Side-chain variants of a minibinder against FitB

Target, the probable ribonuclease FitB from Pseudomonadota: MYRYLFDTNIVSELYKLRNDKMDVNVRQWLRGVNPSQTNISCITLSEIKTGILLKARKDKEQSDRLNDWFENNVLKAYQTKAFVVNNDIALLASEYHIPNKMDLNDAYIAATAKYHNLILVTRNTKDFIRCDVRLFNPFETA

Starting minibinder, 66 residues: MFEEVLNKFSEEDKKAFFKLAKKIGATEEEIRKAVEELAEETGYPKIVPFWILFLYLEKKKEEAQQ

Predicted complex (target, then binder):
Amino acid sequence: MYRYLFDTNIVSELYKLRNDKMDVNVRQWLRGVNPSQTNISCITLSEIKTGILLKARKDKEQSDRLNDWFENNVLKAYQTKAFVVNNDIALLASEYHIPNKMDLNDAYIAATAKYHNLILVTRNTKDFIRCDVRLFNPFETA
Amino acid sequence: MFEEVLNKFSEEDKKAFFKLAKKIGATEEEIRKAVEELAEETGYPKIVPFWILFLYLEKKKEEAQQ
């Protein structure tokens, strides 16, 4: 049974279900996935919360709705099972900056997936091609 | 239990859940059965996010049409 690591874009897509606006391919794929197979990085928790805090500066009501979703869906599902960045993951992530530096958070997320042998679920598979990690893009048809 | 699980949702999630469930034609009995099956599979009383419960219900309703 496969184990998946969701990147931030995938977790953000889950929010869109509230308004029946989730991408149809993602929705179809998720129906076939057991929730126990799904995981996130602590880096993804930080990215989501950072986005919510930044949103509060421009649209407090939307930020409050996103924070309600974050606390009641993301944290409730993942707070105790989210993967931390340990020393091995941090050192592996450093290797991904050669030959060209990549986004710091992406490197940690890819290293988490590689270290724990997870399939990295992302819309941006080309950003991770050189990380030698299994990739899946649920926005595209199988 | 059915009410206990749903009462753990935020008001926004509860509102969205019933709107979506109505749109797919899910009956109260189908919703109750889905909650019971998830609670048994995941351990009652587990915290179940809105999206997990709704997608499970949608899957089960689609399977019943087969």

The site on FitB was largely helical, with nonpolar residues (Leu14, Leu17, Leu30, Pro35) set among charged and polar ones (Arg18, Asp20, Arg27, Arg31, Asp68, Asn73). The binder met it mainly through helices 2 and 4 and the loop preceding helix 4. All structures, and all judgments of whether a mutation strengthened, weakened or preserved binding, were computed rather than measured. Each design was made from and compared with the parent, the best design up to that point.

(1) Against the parent, Glu12→Leu likely won on predicted binding. In binder helix 2, Glu12 had only grazed target Arg18 and Asp68, whereas leucine packed against both and against target Arg65. Binder Ser10 also gained contact with target Asn72. Leucine probably suited the aliphatic stems of the charged side chains, and it removed a negative charge near Asp68. The mutation was carried forward.

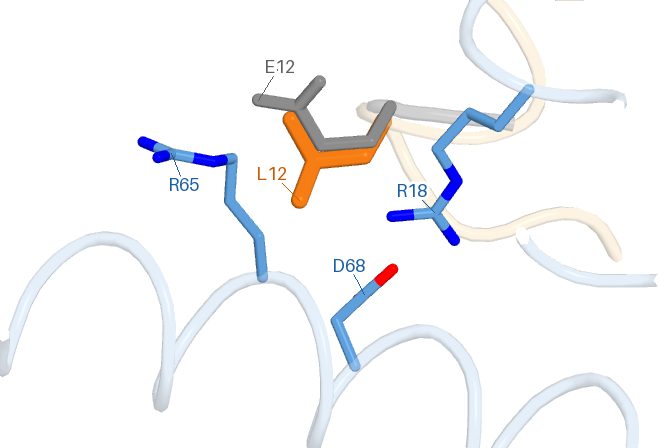
Glu12→Leu, with the old side chain in gray, the new one in orange, and target Arg18, Arg65 and Asp68 in blue. The close-ups each come from a single predicted structure, whose polar contacts are dashed; the discussion ignores those that don't recur across predictions.

(2) In the model, Ala16→Gln seemed unfavorable to binding when placed in the parent. The helix 2 alanine had rested against target Arg18, which glutamine hardly reached, and binder Leu20 lost contact with target Leu17. The longer, polar side chain may have fitted poorly where a methyl group allowed close approach. Alanine was retained.

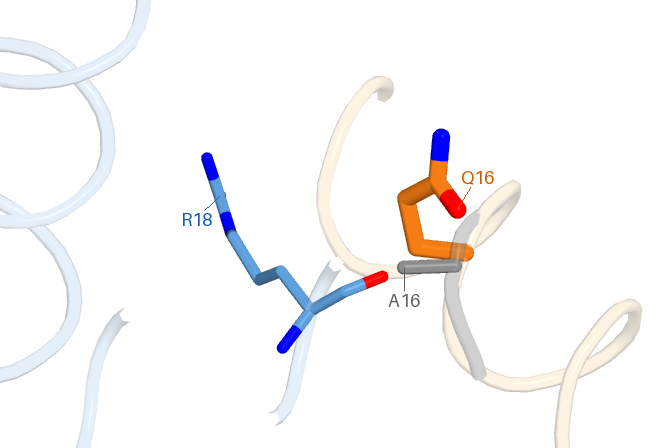
Ala16→Gln beside target Arg18.

(3) Following Phe50→Tyr, the binder was predicted to bind more tightly. In helix 4, phenylalanine had lain against target Leu17 and Arg18 and formed a backbone hydrogen bond with target Asn73. Tyrosine packed against all three, and hydrogen-bonded to the Arg18 backbone instead. A hydroxyl that found a partner while the ring kept its packing plausibly outweighed the lost contacts of binder Ser10 and Leu55 with target Asn72 and Leu17, respectively. This design became the parent.

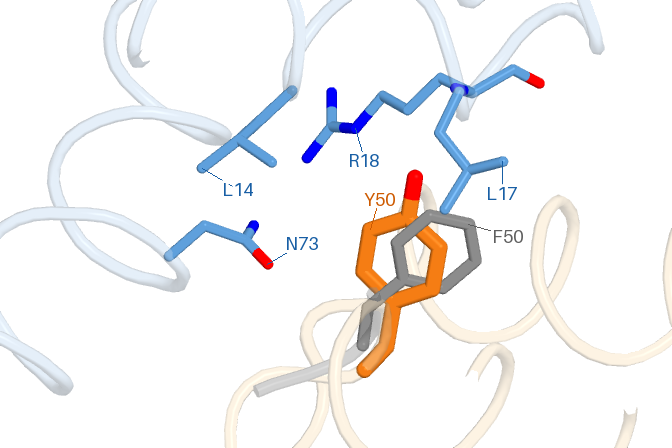
Phe50→Tyr among target Leu14, Leu17, Arg18 and Asn73.

(4) According to the model, Lys23→Arg/Glu58→Arg likely diminished binding greatly. In the parent, Lys23 in helix 2 formed a salt bridge with target Asp20, and Glu58 in helix 4 paired with target Arg27 and Arg31. The variant could not be placed reliably on the target. Charge reversal beside two arginines was the more obvious suspect, but this design did not separate the mutations, and neither was kept.

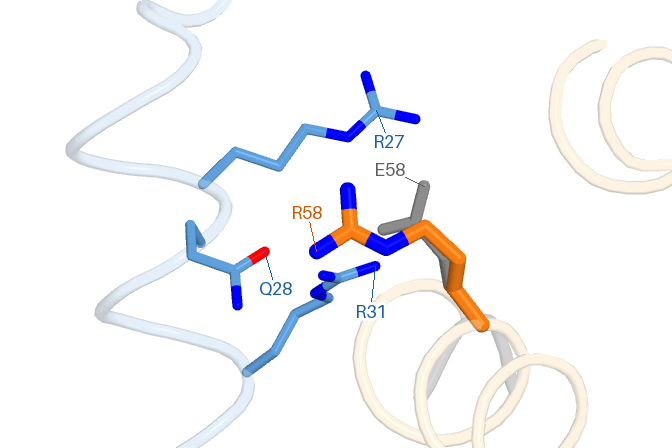
Glu58→Arg near target Arg27, Gln28 and Arg31, with the variant overlaid on the parent's pose.

(5) In computed binding, the Ala16→Asp/Glu58→Phe variant fell far short of the parent. No dependable bound arrangement emerged. Aspartate put a charge where binder Ala16 had packed against target Arg18, while phenylalanine could not supply the salt bridges to target Arg27 and Arg31. Either change might have been responsible, and both were dropped.

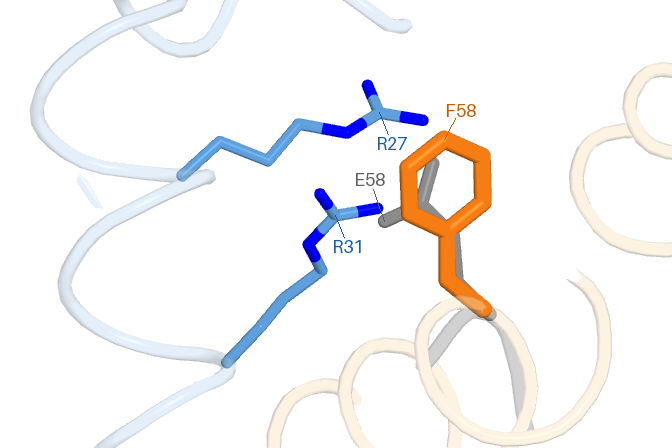
Glu58→Phe near target Arg27 and Arg31, with the variant overlaid on the parent's pose.

(6) Asp13→Glu was likely a major setback for predicted binding. In helix 2, Asp13 had formed a salt bridge with target Arg18 and a hydrogen bond to target Asn73, despite lying near the like charge of target Asp68. The variant's position on the target was uncertain. Because the charge was unchanged, the result suggested that these contacts depended on side-chain length. Aspartate stayed.

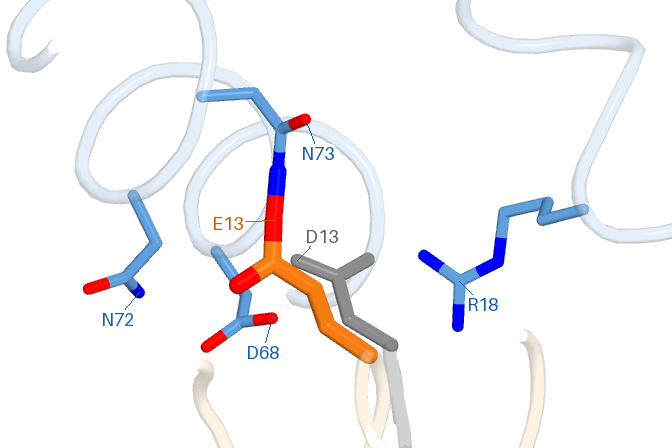
Asp13→Glu with target Arg18, Asp68, Asn72 and Asn73.

(7) Against the parent, Phe54→Lys likely lost heavily on modelled binding. The helix 4 ring had leaned on target Leu17 and Arg27, and with lysine no trustworthy complex was obtained. Lysine presumably covered the leucine poorly and brought a positive charge toward the arginine. The parent was unchanged.

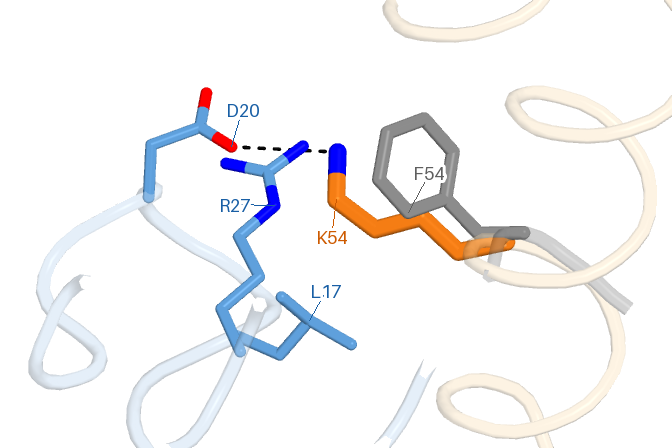
Phe54→Lys with target Leu17, Asp20 and Arg27.

(8) When placed in the parent, Leu55→Gln seemed strongly unfavorable to predicted binding. This helix 4 leucine had touched target Leu30 and Arg31, but glutamine kept only Arg31. Binder Leu12 and Lys59 also lost contact with target Arg65 and Arg31, respectively, although binder Ser10 regained target Asn72. A polar amide was probably a poor partner for Leu30, and the mutation was discarded.

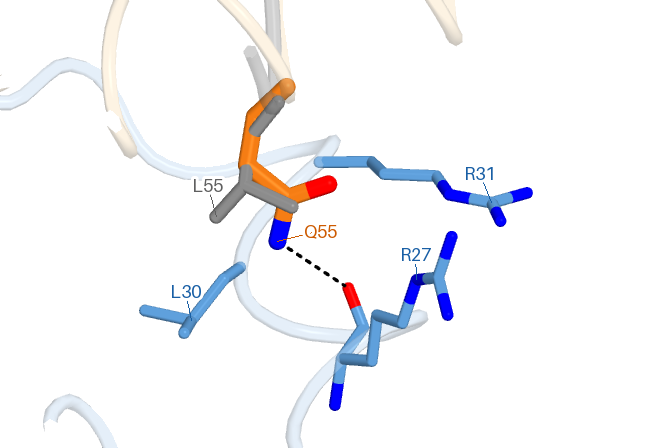
Leu55→Gln beside target Arg27, Leu30 and Arg31.

(9) Following Tyr50→Asp, the binder was expected to bind much less tightly. Aspartate formed a salt bridge with target Arg18 and still engaged target Asn73, but the ring's packing against target Leu17 and Arg18 disappeared, as did its hydrogen bond to the Arg18 backbone. Neighboring contacts shifted, with binder Leu12 losing target Arg18 and binder Trp51 losing target Asn73. The new charge pair apparently could not replace an aromatic ring. Tyrosine was retained.

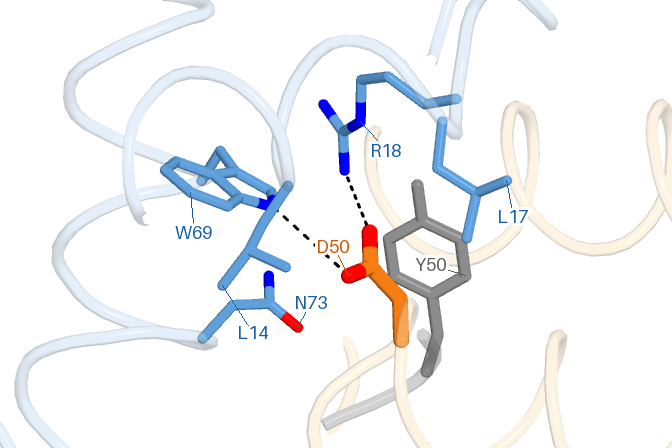
Tyr50→Asp among target Leu14, Leu17, Arg18, Trp69 and Asn73.

(10) By the model's account, Glu58→Ile likely weakened binding severely. No reliable complex was available for reading new contacts. Glutamate had both packed against target Arg31 and formed salt bridges with it and target Arg27. Isoleucine could offer only packing, which suggested that the negative charge mattered. The mutation was not kept.

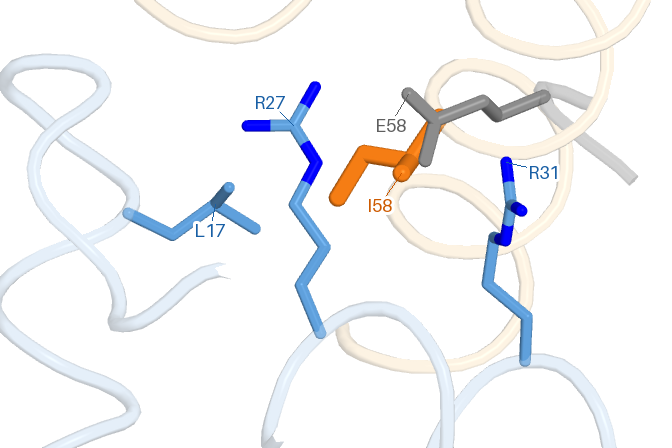
Glu58→Ile near target Leu17, Arg27 and Arg31, with the variant overlaid on the parent's pose.

(11) The Lys59→Ala variant underperformed the parent in predicted binding. Both residues contacted target Arg31 from helix 4. Binder Tyr50 lost contact with target Leu17, while binder Leu55 gained it and binder Ser10 reached target Asn72. These mixed changes did not clearly explain the result. Lysine stayed.

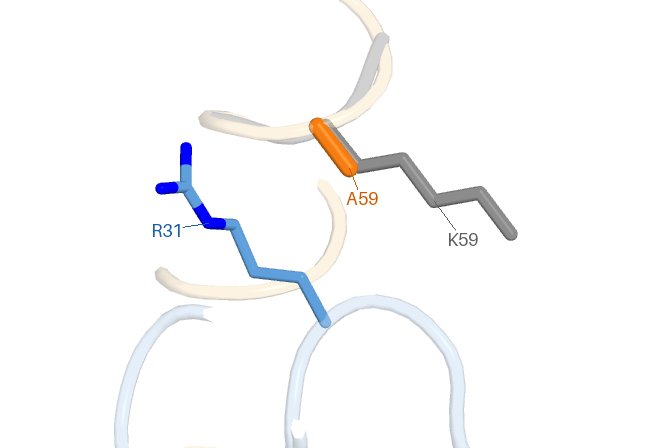
Lys59→Ala beside target Arg31.

(12) Leu38→Arg/Glu62→Tyr was likely an improvement in computed binding. In helix 3, Leu38 had made no consistent contact, whereas arginine reached target Pro35. In helix 4, tyrosine packed against target Arg31 in place of the salt bridge from Glu62. Added packing at either site could have helped, so neither mutation could be credited alone. Both were carried forward.

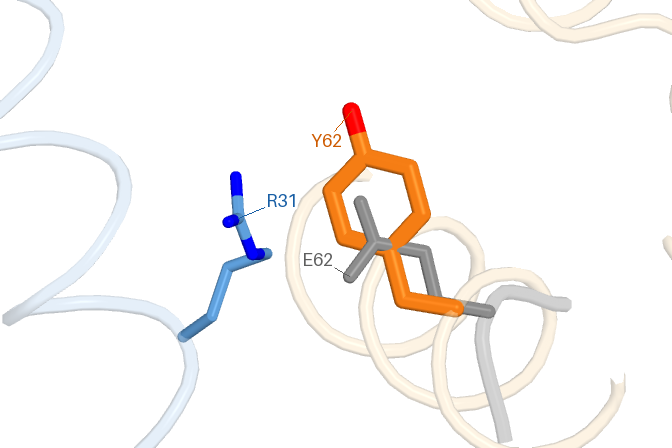
Glu62→Tyr beside target Arg31.

(13) Against the parent, Trp51→Phe likely lost by a wide margin on predicted binding. The helix 4 tryptophan had contacted target Leu14 and Asn73, and the variant found no convincing placement. An aromatic ring alone seemed insufficient, perhaps because the larger indole was needed to fill this space. Tryptophan was retained.

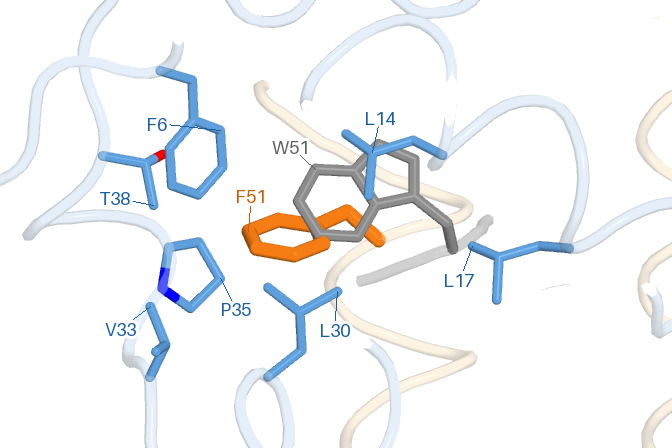
Trp51→Phe among target residues including Leu14, Leu17, Leu30, Val33 and Pro35.

(14) Thr42→Tyr, placed in the parent, appeared favorable to modelled binding. Threonine in helix 3 had lacked a stable contact with the target, while tyrosine lay against target Pro35. Aromatic rings often pack well against proline, and the longer side chain probably closed a gap. This design became the parent.

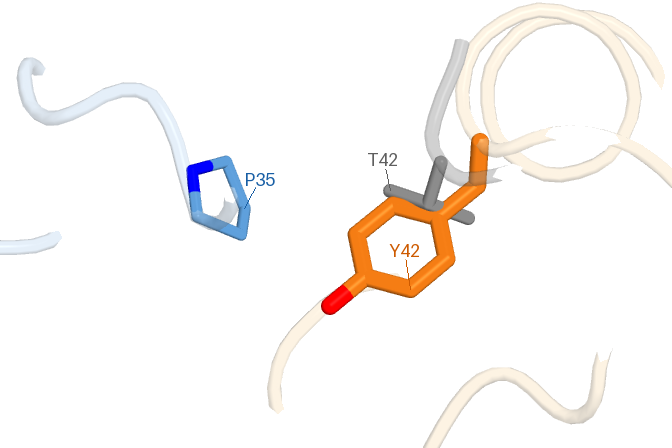
Thr42→Tyr beside target Pro35.

(15) Following the reversion Tyr50→Phe, the binder was predicted to bind less tightly. Phenylalanine still packed against target Leu17 and Arg18, but it lost the hydrogen bond to the Arg18 backbone and met target Asn73 through a backbone hydrogen bond instead of packing. Renewed contact between binder Leu55 and target Leu17 did not compensate. As in design 3, the comparison pointed to a useful hydroxyl, and tyrosine stayed.

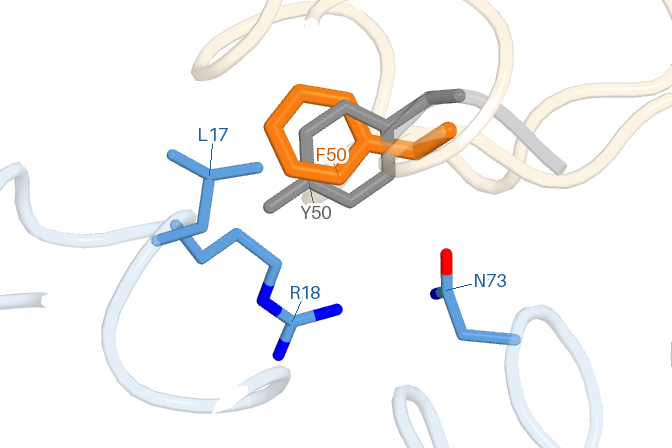
Tyr50→Phe with target Leu17, Arg18 and Asn73.

(16) From the model's prediction, Glu58→Arg on its own likely diminished binding greatly. Both salt bridges vanished, and the new arginine lay against target Arg27, bringing like charges together. Binder Leu55 also gained contact with Arg27. Since neutral isoleucine had fared badly too, loss of the carboxylate was the simplest shared explanation, with repulsion possibly adding to it. Glutamate was retained.

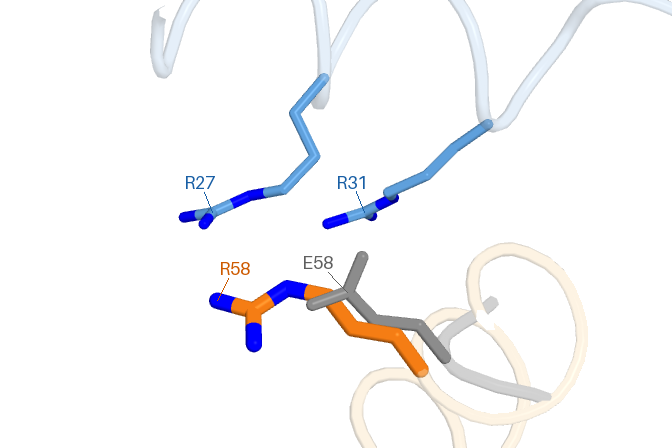
Glu58→Arg beside target Arg27 and Arg31.

Design 14 ranked highest overall. It carried Glu12→Leu/Leu38→Arg/Thr42→Tyr/Phe50→Tyr/Glu62→Tyr, had a confidently modelled interface, and was predicted to bind far better than the starting design.

Final sequence: MFEEVLNKFSELDKKAFFKLAKKIGATEEEIRKAVEERAEEYGYPKIVPYWILFLYLEKKKYEAQQ

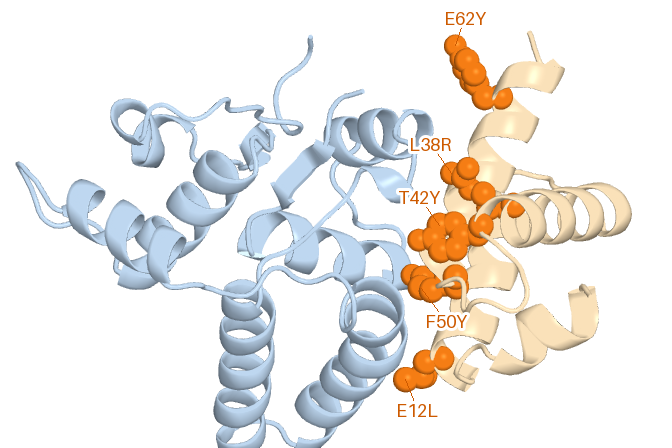
The whole final complex, with the target in pale blue, the binder in pale orange, and side chains that differ from the start as orange spheres.

Taken together, the predictions favored a binder whose helix 4 covered the target's leucines with large hydrophobic side chains: Tyr50 and Phe54 on target Leu17, Trp51 on target Leu14, and Leu55 on target Leu30. Tyrosine suited position 50 best of those tried, apparently because it also bonded to the backbone of target Arg18. Two binder acids appeared essential in the models, Glu58 paired with target Arg27 and Arg31, and the short Asp13 paired with target Arg18 and Asn73. Around this core, the predictions preferred leucine at binder position 12, a small alanine at 16, lysine at 59, and tyrosine at 42 against target Pro35. Binder Arg38 and Tyr62 were supported only as a pair, and only Arg38 was among the final model's contacts. The predictions disfavored removing or reversing the charge at 58, lengthening the side chains at 13 or 16, shrinking the ring at 51, and placing charged or polar nonaromatic residues at 50, 54 or 55.